Mutating an antibody Fv against a Paenibacillus hemerythrin

The target, hemerythrin from Paenibacillus (possibly a single domain): MSMPCKSQANSEIAPEAELPKLLDRLKQDHAELLQVLMDLENQASQTEREADKNHAMVSLLHLRLWTLGFKEELNRHSEWEERELFPLLNICCQGHNTLSATPTLCDLEKDHELAMNYMDTFLRAVHALKSDSEAMPMKQAASYLTYACRILIKHLEQEEKLIYPLTEQVSTDTSYFSYD

The starting heavy and light variable domains: VH: QVQLVQSGAEVKKPGASVKVSCKASGYYIGAYYIHWVRQAPGQGLEWMGTINPKDGKPNYAQKFQGRVSMTRDTSTSTVYMELSSLRYEDTAVYYCARDNMPSLLRKTLGAPGYLDYWGQGTLVTVSS VL: QSVLTQPASVSGSPGQSITISCTGTSSDVGGDRSISWYQQHPGKAPKLMIYEDSFRPSGVSSRFSGSKSGNTASLTISGLQAEDEADYYCFSEISTNIFVFGGGTKLTVL

Predicted starting complex, target first:
């Protein structure tokens, strides 16, 4: 279920002690996710170019397992962002393109869904392979994962560019209020 | 390219401690477990433990429990192994090695990893 | 102590095939946990030769192959060459986040 968008004033900002912990987790989670995505993309790209059908099949089965695990961990991270991080930063997305809303965050959620669809297509393609399959279906399966990884790498990089300026705004507002 | 570079050889007296470093480059060290493995002269490889790079939590072989401490510093891309109360039989080459299974995926998949990159080894000699 | 049993030594002549065994239990070698194999020349760090029972990393000769049957994993080296003379180790997780090497096998090329 998508996170409901709230119209909140900055006066509902959580205590200053929570923000540094959330930012530290965001940084660590993204660095870890990006590393796994880069490794998946590299392995998928190498599999696209693999001439040995048996080696390609073993690689695809390996990538299938990693992709299943990665999907689960990416979903956990996204749920954490929606429950913990975005409310603190007064971020909302209901799919409306308004002047004051964060339409780029809504666009990033669409990219996330697109990438997950490509990962699912990869998983279905690998599931359909047999030991006697031709090389082209294996190459095609790998390409779906390569594309999904590229979308997600870009997505995480753009998400950071959106989020970090908002964290500076929250810190400044919190300092101002703490004066009184 | 992934590379693990270890600190230099050490000579220690019995009862002392040694701390060996392993600096990673070419990847985010926080994404993969690091194992420590030692090899006494003329002996086989002996697994000492591993460290979860995300939260810094280690798992030690029972033989070393109480004497070994494994830590990491993601800001310097370095892991450390400290062995205390050194004995003559602790004379060995100590290796760090990277687990291929990302820590992110380990809980979900449960599959064992494998050691795809190794440091060059650090000779620790315990003598009086 | 190792729970993975390997022969202490094996030997062969150039051009022959040899097999090195690694025997464990149904909870490691015979179960869901995979085996990896490492080659070590004197004075050098070990090198990964086989992972996930039978898969070769890039750059490892196709003369090396791995297999698993029951509680025994096997590393087979075909077309034996002088440079294959080394120590060989199997490696497995034996319980959650606890690992062990086999005792090692010295391969001599006669």

The site lay on target helices, spanning Gln28 to Asp39 and Val58 to Arg76, and mixed acidic residues with nonpolar ones. Antibody residues are labelled heavy or light and numbered sequentially along each chain. All structures were modelled, so every effect on binding is a prediction, not a measurement. Each mutant was built on and compared with the reference, the best design up to that point.

The first mutant combined heavy Lys107Arg in CDR-H3 with light Thr96Gly in CDR-L3. Neither original residue touched the target consistently. The modelled interface improved, and this mutant became the reference. Heavy Arg107 formed a salt bridge with target Glu73 and packed against Arg76, despite their like charges. Light Gly96 made no steady contact, so the bridge was the likelier cause, though the mutations were not separated.

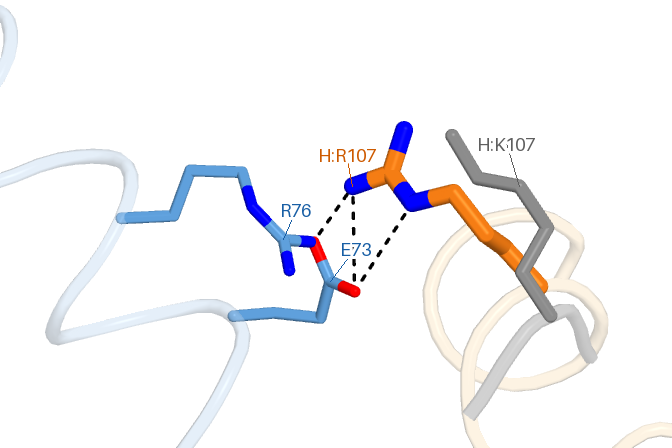
Heavy Lys107Arg beside target Glu73 and Arg76, with the old side chain gray, the new one orange and target residues blue. The close-ups each come from a single predicted structure, whose polar contacts are dashed; the text goes by what most predictions agree on, which may be fewer bonds.

Heavy Ser103Asp and Leu104Tyr came next. The serine had hydrogen-bonded to target Glu32, while the leucine bonded to Glu32 through its backbone and lay against Glu32, Leu33, Val36, Phe70 and Glu73. The predicted loss was large. Both hydrogen bonds vanished, and the tyrosine left Glu32 and Leu33 while reaching Gly69. An acid beside Glu32, an oversized ring, or both may have been responsible.

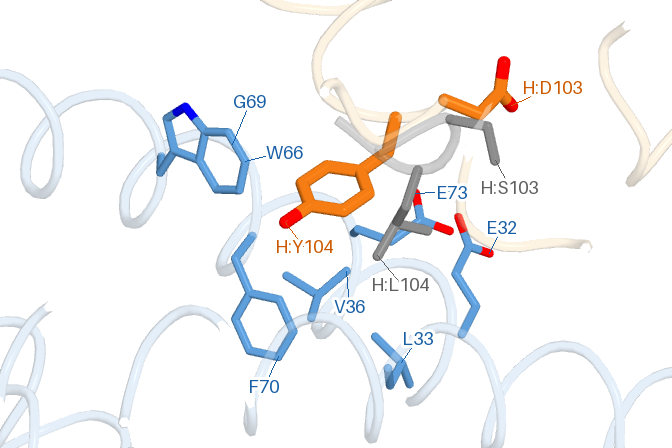
Heavy Leu104Tyr and Ser103Asp with target Glu32, Leu33, Val36, Phe70 and Glu73.

Heavy Gly30Ser was paired with light Tyr51Phe, at positions that only grazed target Glu32 and His62, respectively. The modelled interface held about level, and the reference stayed. Both new residues remained peripheral, and the loss of hydrogen bonds from heavy Ser103 and Thr108 had no evident net cost.

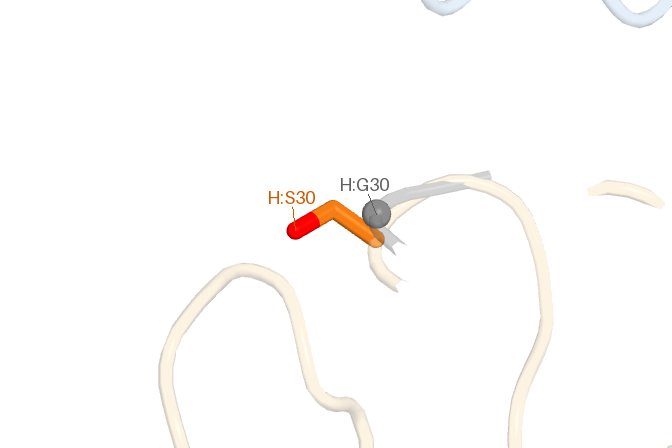
Heavy Gly30Ser, with no target residue near enough to draw.

Heavy Arg107Glu reversed the charge of the residue bridging to target Glu73. A predicted loss followed. The glutamate found no steady partner, which suggested that pairing with Glu73 mattered more than complementing the nearby Arg76.

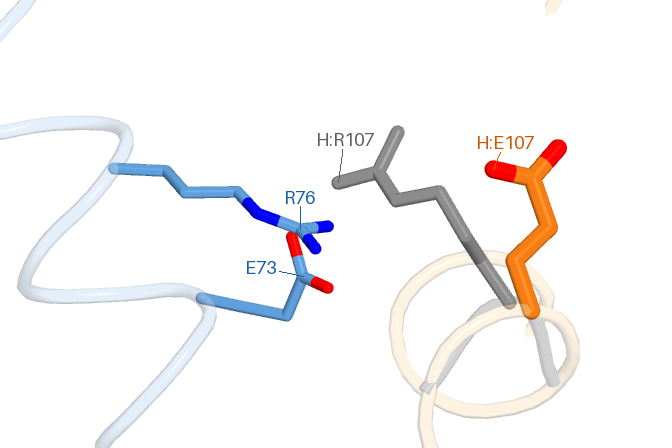
Heavy Arg107Glu with target Glu73 and Arg76.

Heavy Leu105Val shortened a side chain resting on target Val36, Trp66, Gly69 and Phe70. The modelled interface improved, making this the reference. Of those partners, valine kept only Trp66, but heavy Arg107 added a salt bridge to Glu32 and no longer sat close to Arg76. Heavy Tyr32 also traded Gln35 for Trp66. The smaller residue probably let its neighbours settle more favorably.

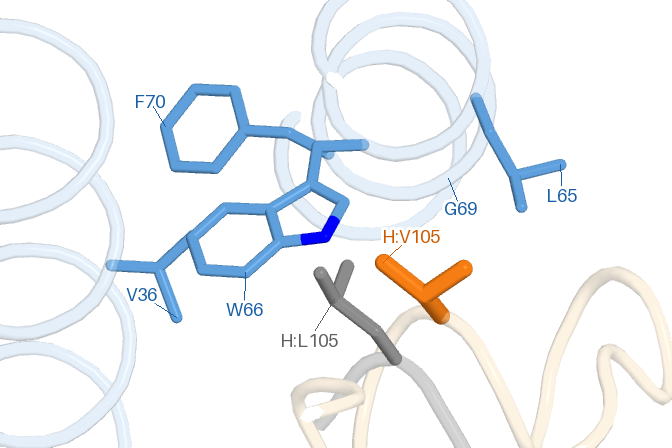
Heavy Leu105Val with target Val36, Leu65, Trp66, Gly69 and Phe70.

In heavy Tyr28Arg with Pro102Ala, the tyrosine had covered target Ala31, Glu32 and Gln35, and the proline had met Val36 and Trp66. The modelled interface deteriorated. Arginine kept the Ala31 contact and a backbone hydrogen bond to Gln35 but lost the remaining packing, and heavy Tyr114 let go of His62. Alanine retained the proline's partners. Lost aromatic surface or a more flexible loop could explain the result.

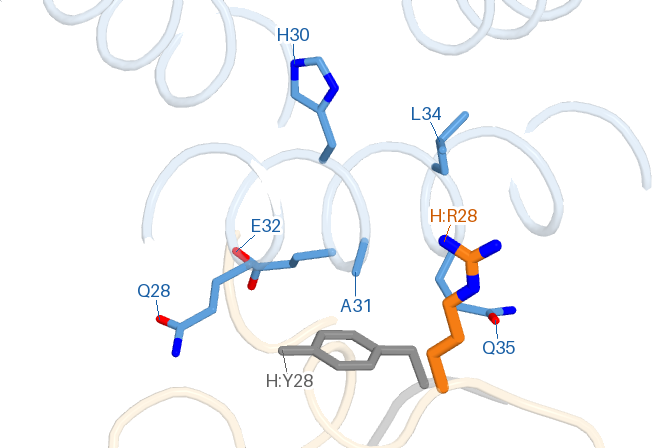
Heavy Tyr28Arg near target Ala31, Glu32 and Gln35.

Another mutant carried heavy Asn100Val, heavy Val105Leu and light Arg56Lys. The valine had packed on target Trp66, while the asparagine and arginine only brushed Trp66 and His55, respectively. The result was a predicted loss. Leucine regained Gly69 and Phe70, but heavy Arg107 lost Glu32 and was again close to Arg76. The other new residues stayed marginal. This fitted the earlier preference for valine, without isolating it.

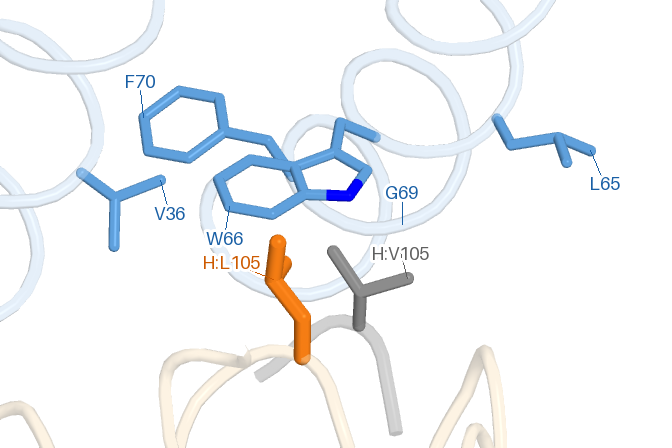
Heavy Val105Leu with target Val36, Leu65, Trp66, Gly69 and Phe70.

Heavy Tyr33Asp, heavy Ser103Ala and light Glu52Phe were then introduced together. The tyrosine had no steady contact, the serine hydrogen-bonded to target Glu32, and the glutamate, in CDR-L2, hydrogen-bonded to His62. This brought a predicted gain, and all three were carried forward. Light Phe52 packed against target Leu65, as did heavy Val105, and heavy Met101 met Trp66. Heavy Asp33 stayed off the target, and Ala103 hardly touched it. Better burial of the nonpolar patch plausibly outweighed the lost hydrogen bonds, although no mutation could be credited individually.

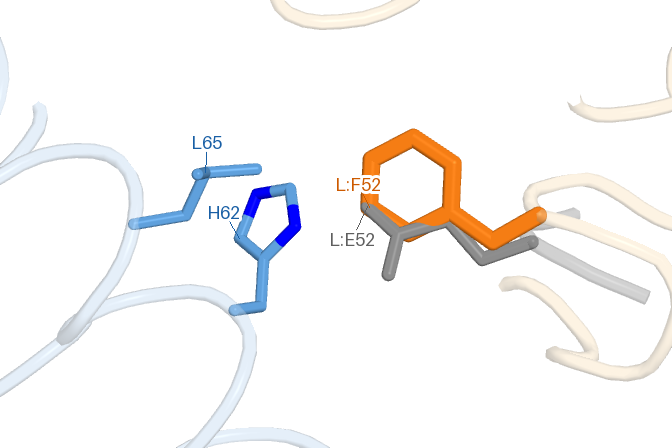
Light Glu52Phe with target His62 and Leu65.

Heavy Leu104Pro replaced a residue lying against target Glu32, Val36, Phe70 and Glu73. The modelled interface deteriorated. Proline did not reach Phe70, heavy Val105 and Ala111 left Leu65, and heavy Tyr32 left Trp66. Its short, constrained ring probably filled the space less well and disturbed the loop.

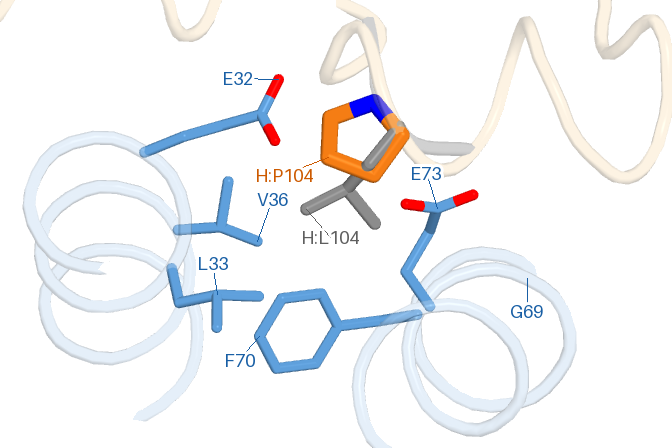
Heavy Leu104Pro with target Glu32, Val36, Phe70 and Glu73.

Heavy Gly30Ser returned alongside heavy Ala31Leu. The glycine had skimmed target Glu32, and the alanine had packed against Gln35. A large predicted loss resulted, with no reliable placement of the antibody. Because the serine had been tolerated in an earlier mutant, crowding by leucine was the stronger suspect.

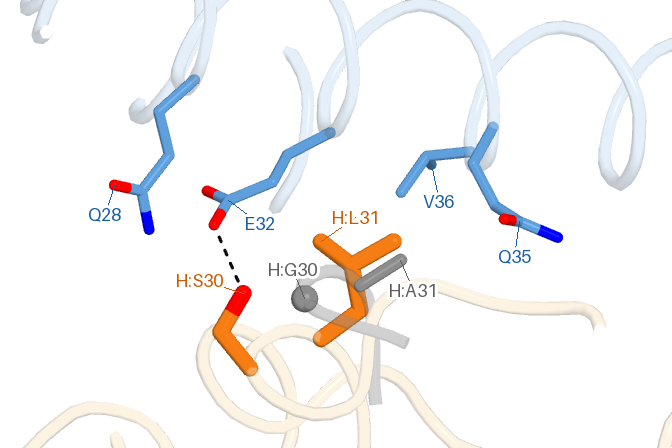
Heavy Ala31Leu and Gly30Ser with target Gln28, Glu32, Gln35 and Val36.

Heavy Ala103Tyr and Ala111Leu enlarged one residue at the edge of target Glu32 and another resting on Leu65. The pair gave a predicted loss. Tyrosine stayed marginal and leucine kept Leu65, but heavy Val105 lost Leu65, Tyr32 lost Trp66, and Arg107 lost Glu32. The added bulk may have shifted the loop, and new light-chain contacts with His62 did not compensate.

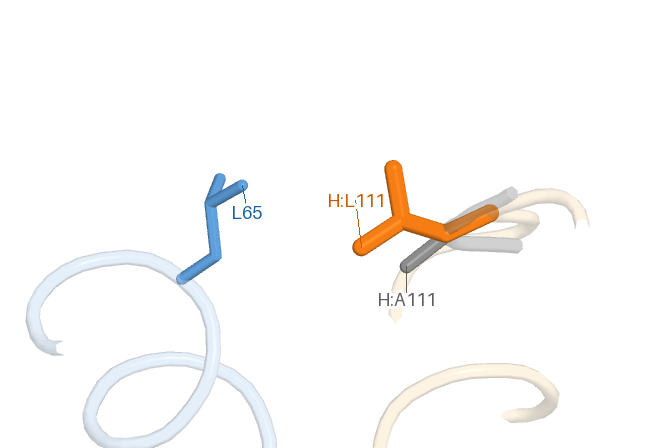
Heavy Ala111Leu beside target Leu65.

Heavy Asn100Val, Arg107His and Tyr114Asn were combined next. The arginine had bridged target Glu32 and Glu73, whereas the asparagine and tyrosine lightly touched Trp66 and His62, respectively. The modelled interface deteriorated. Neither heavy His107 nor Asn114 made steady contact, Val100 stayed peripheral, and packing on Leu65 thinned. Histidine is shorter than arginine and mostly uncharged, so the missing salt bridges were a likely contributor.

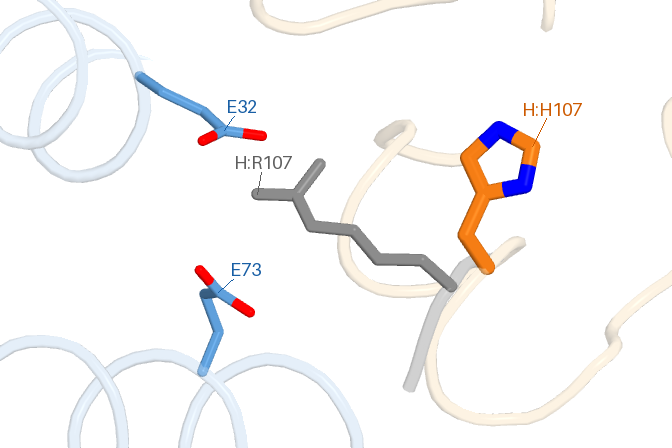
Heavy Arg107His with target Glu32 and Glu73.

Heavy Asp116Leu altered a CDR-H3 residue with no steady target contact. The prediction was essentially unchanged, and the mutation was not kept. Leucine also stayed off the target, presumably leaving it nothing to bury against.

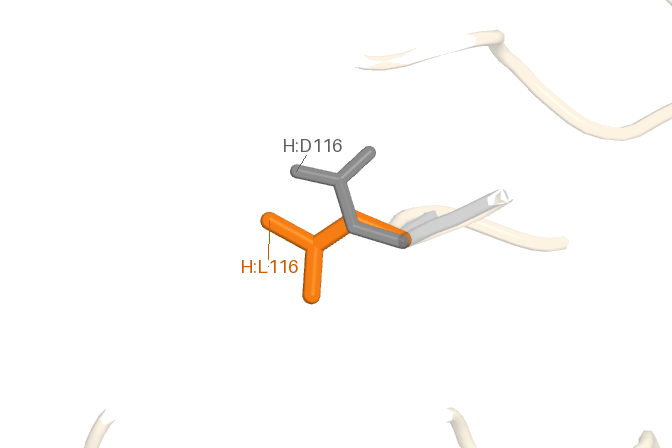
Heavy Asp116Leu, with no target residue within drawing range.

Heavy Tyr28Ser, Pro102Lys and Leu104Thr changed residues that together covered target Ala31, Glu32, Gln35, Val36, Trp66, Phe70 and Glu73. The modelled interface deteriorated sharply, and no dependable pose emerged. Shrinking packed side chains while placing a charge by Val36 and Trp66 probably removed too much nonpolar contact, though the individual effects were unknown.

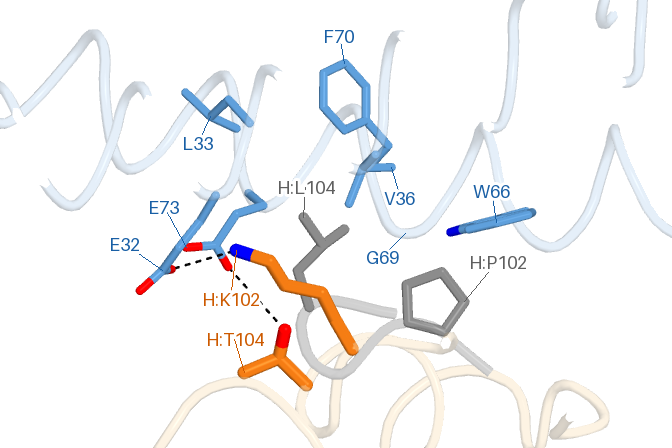
Heavy Leu104Thr and Pro102Lys with target Glu32, Val36, Trp66, Phe70 and Glu73.

The best design overall carried heavy Tyr33Asp, Ser103Ala, Leu105Val and Lys107Arg with light Glu52Phe and Thr96Gly. Its interface was confidently modelled and represented a large predicted gain over the start.

Its sequences: VH: QVQLVQSGAEVKKPGASVKVSCKASGYYIGAYDIHWVRQAPGQGLEWMGTINPKDGKPNYAQKFQGRVSMTRDTSTSTVYMELSSLRYEDTAVYYCARDNMPALVRRTLGAPGYLDYWGQGTLVTVSS VL: QSVLTQPASVSGSPGQSITISCTGTSSDVGGDRSISWYQQHPGKAPKLMIYFDSFRPSGVSSRFSGSKSGNTASLTISGLQAEDEADYYCFSEISGNIFVFGGGTKLTVL

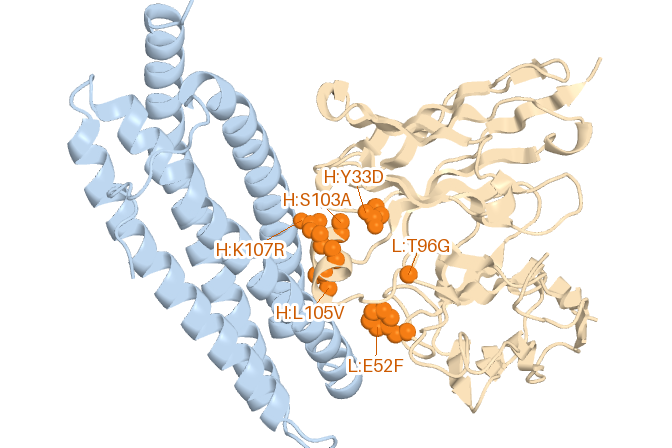
The whole final complex, with the target pale blue, the antibody pale orange and side chains that differ from the start as orange spheres.

For this target, the predictions favored positive charge against the acidic residues and closely fitted nonpolar side chains over Val36, Leu65, Trp66 and Phe70. The clearest preferences were in heavy CDR-H3: arginine at 107 to bridge target Glu32 and Glu73, leucine at 104 to reach Phe70, and the smaller valine at 105. Heavy Lys54 paired with target Asp29 and Glu32, and heavy Tyr32 bonded to Asp39, though neither was varied. Combined mutants gave weaker support for heavy Tyr28 by Gln35, heavy Pro102 by Trp66, light Phe52 on Leu65, and small residues at heavy 31, 103 and 111. The models argued against acids facing the target's glutamates, extra bulk at snug positions, and proline or polar replacements for heavy Leu104.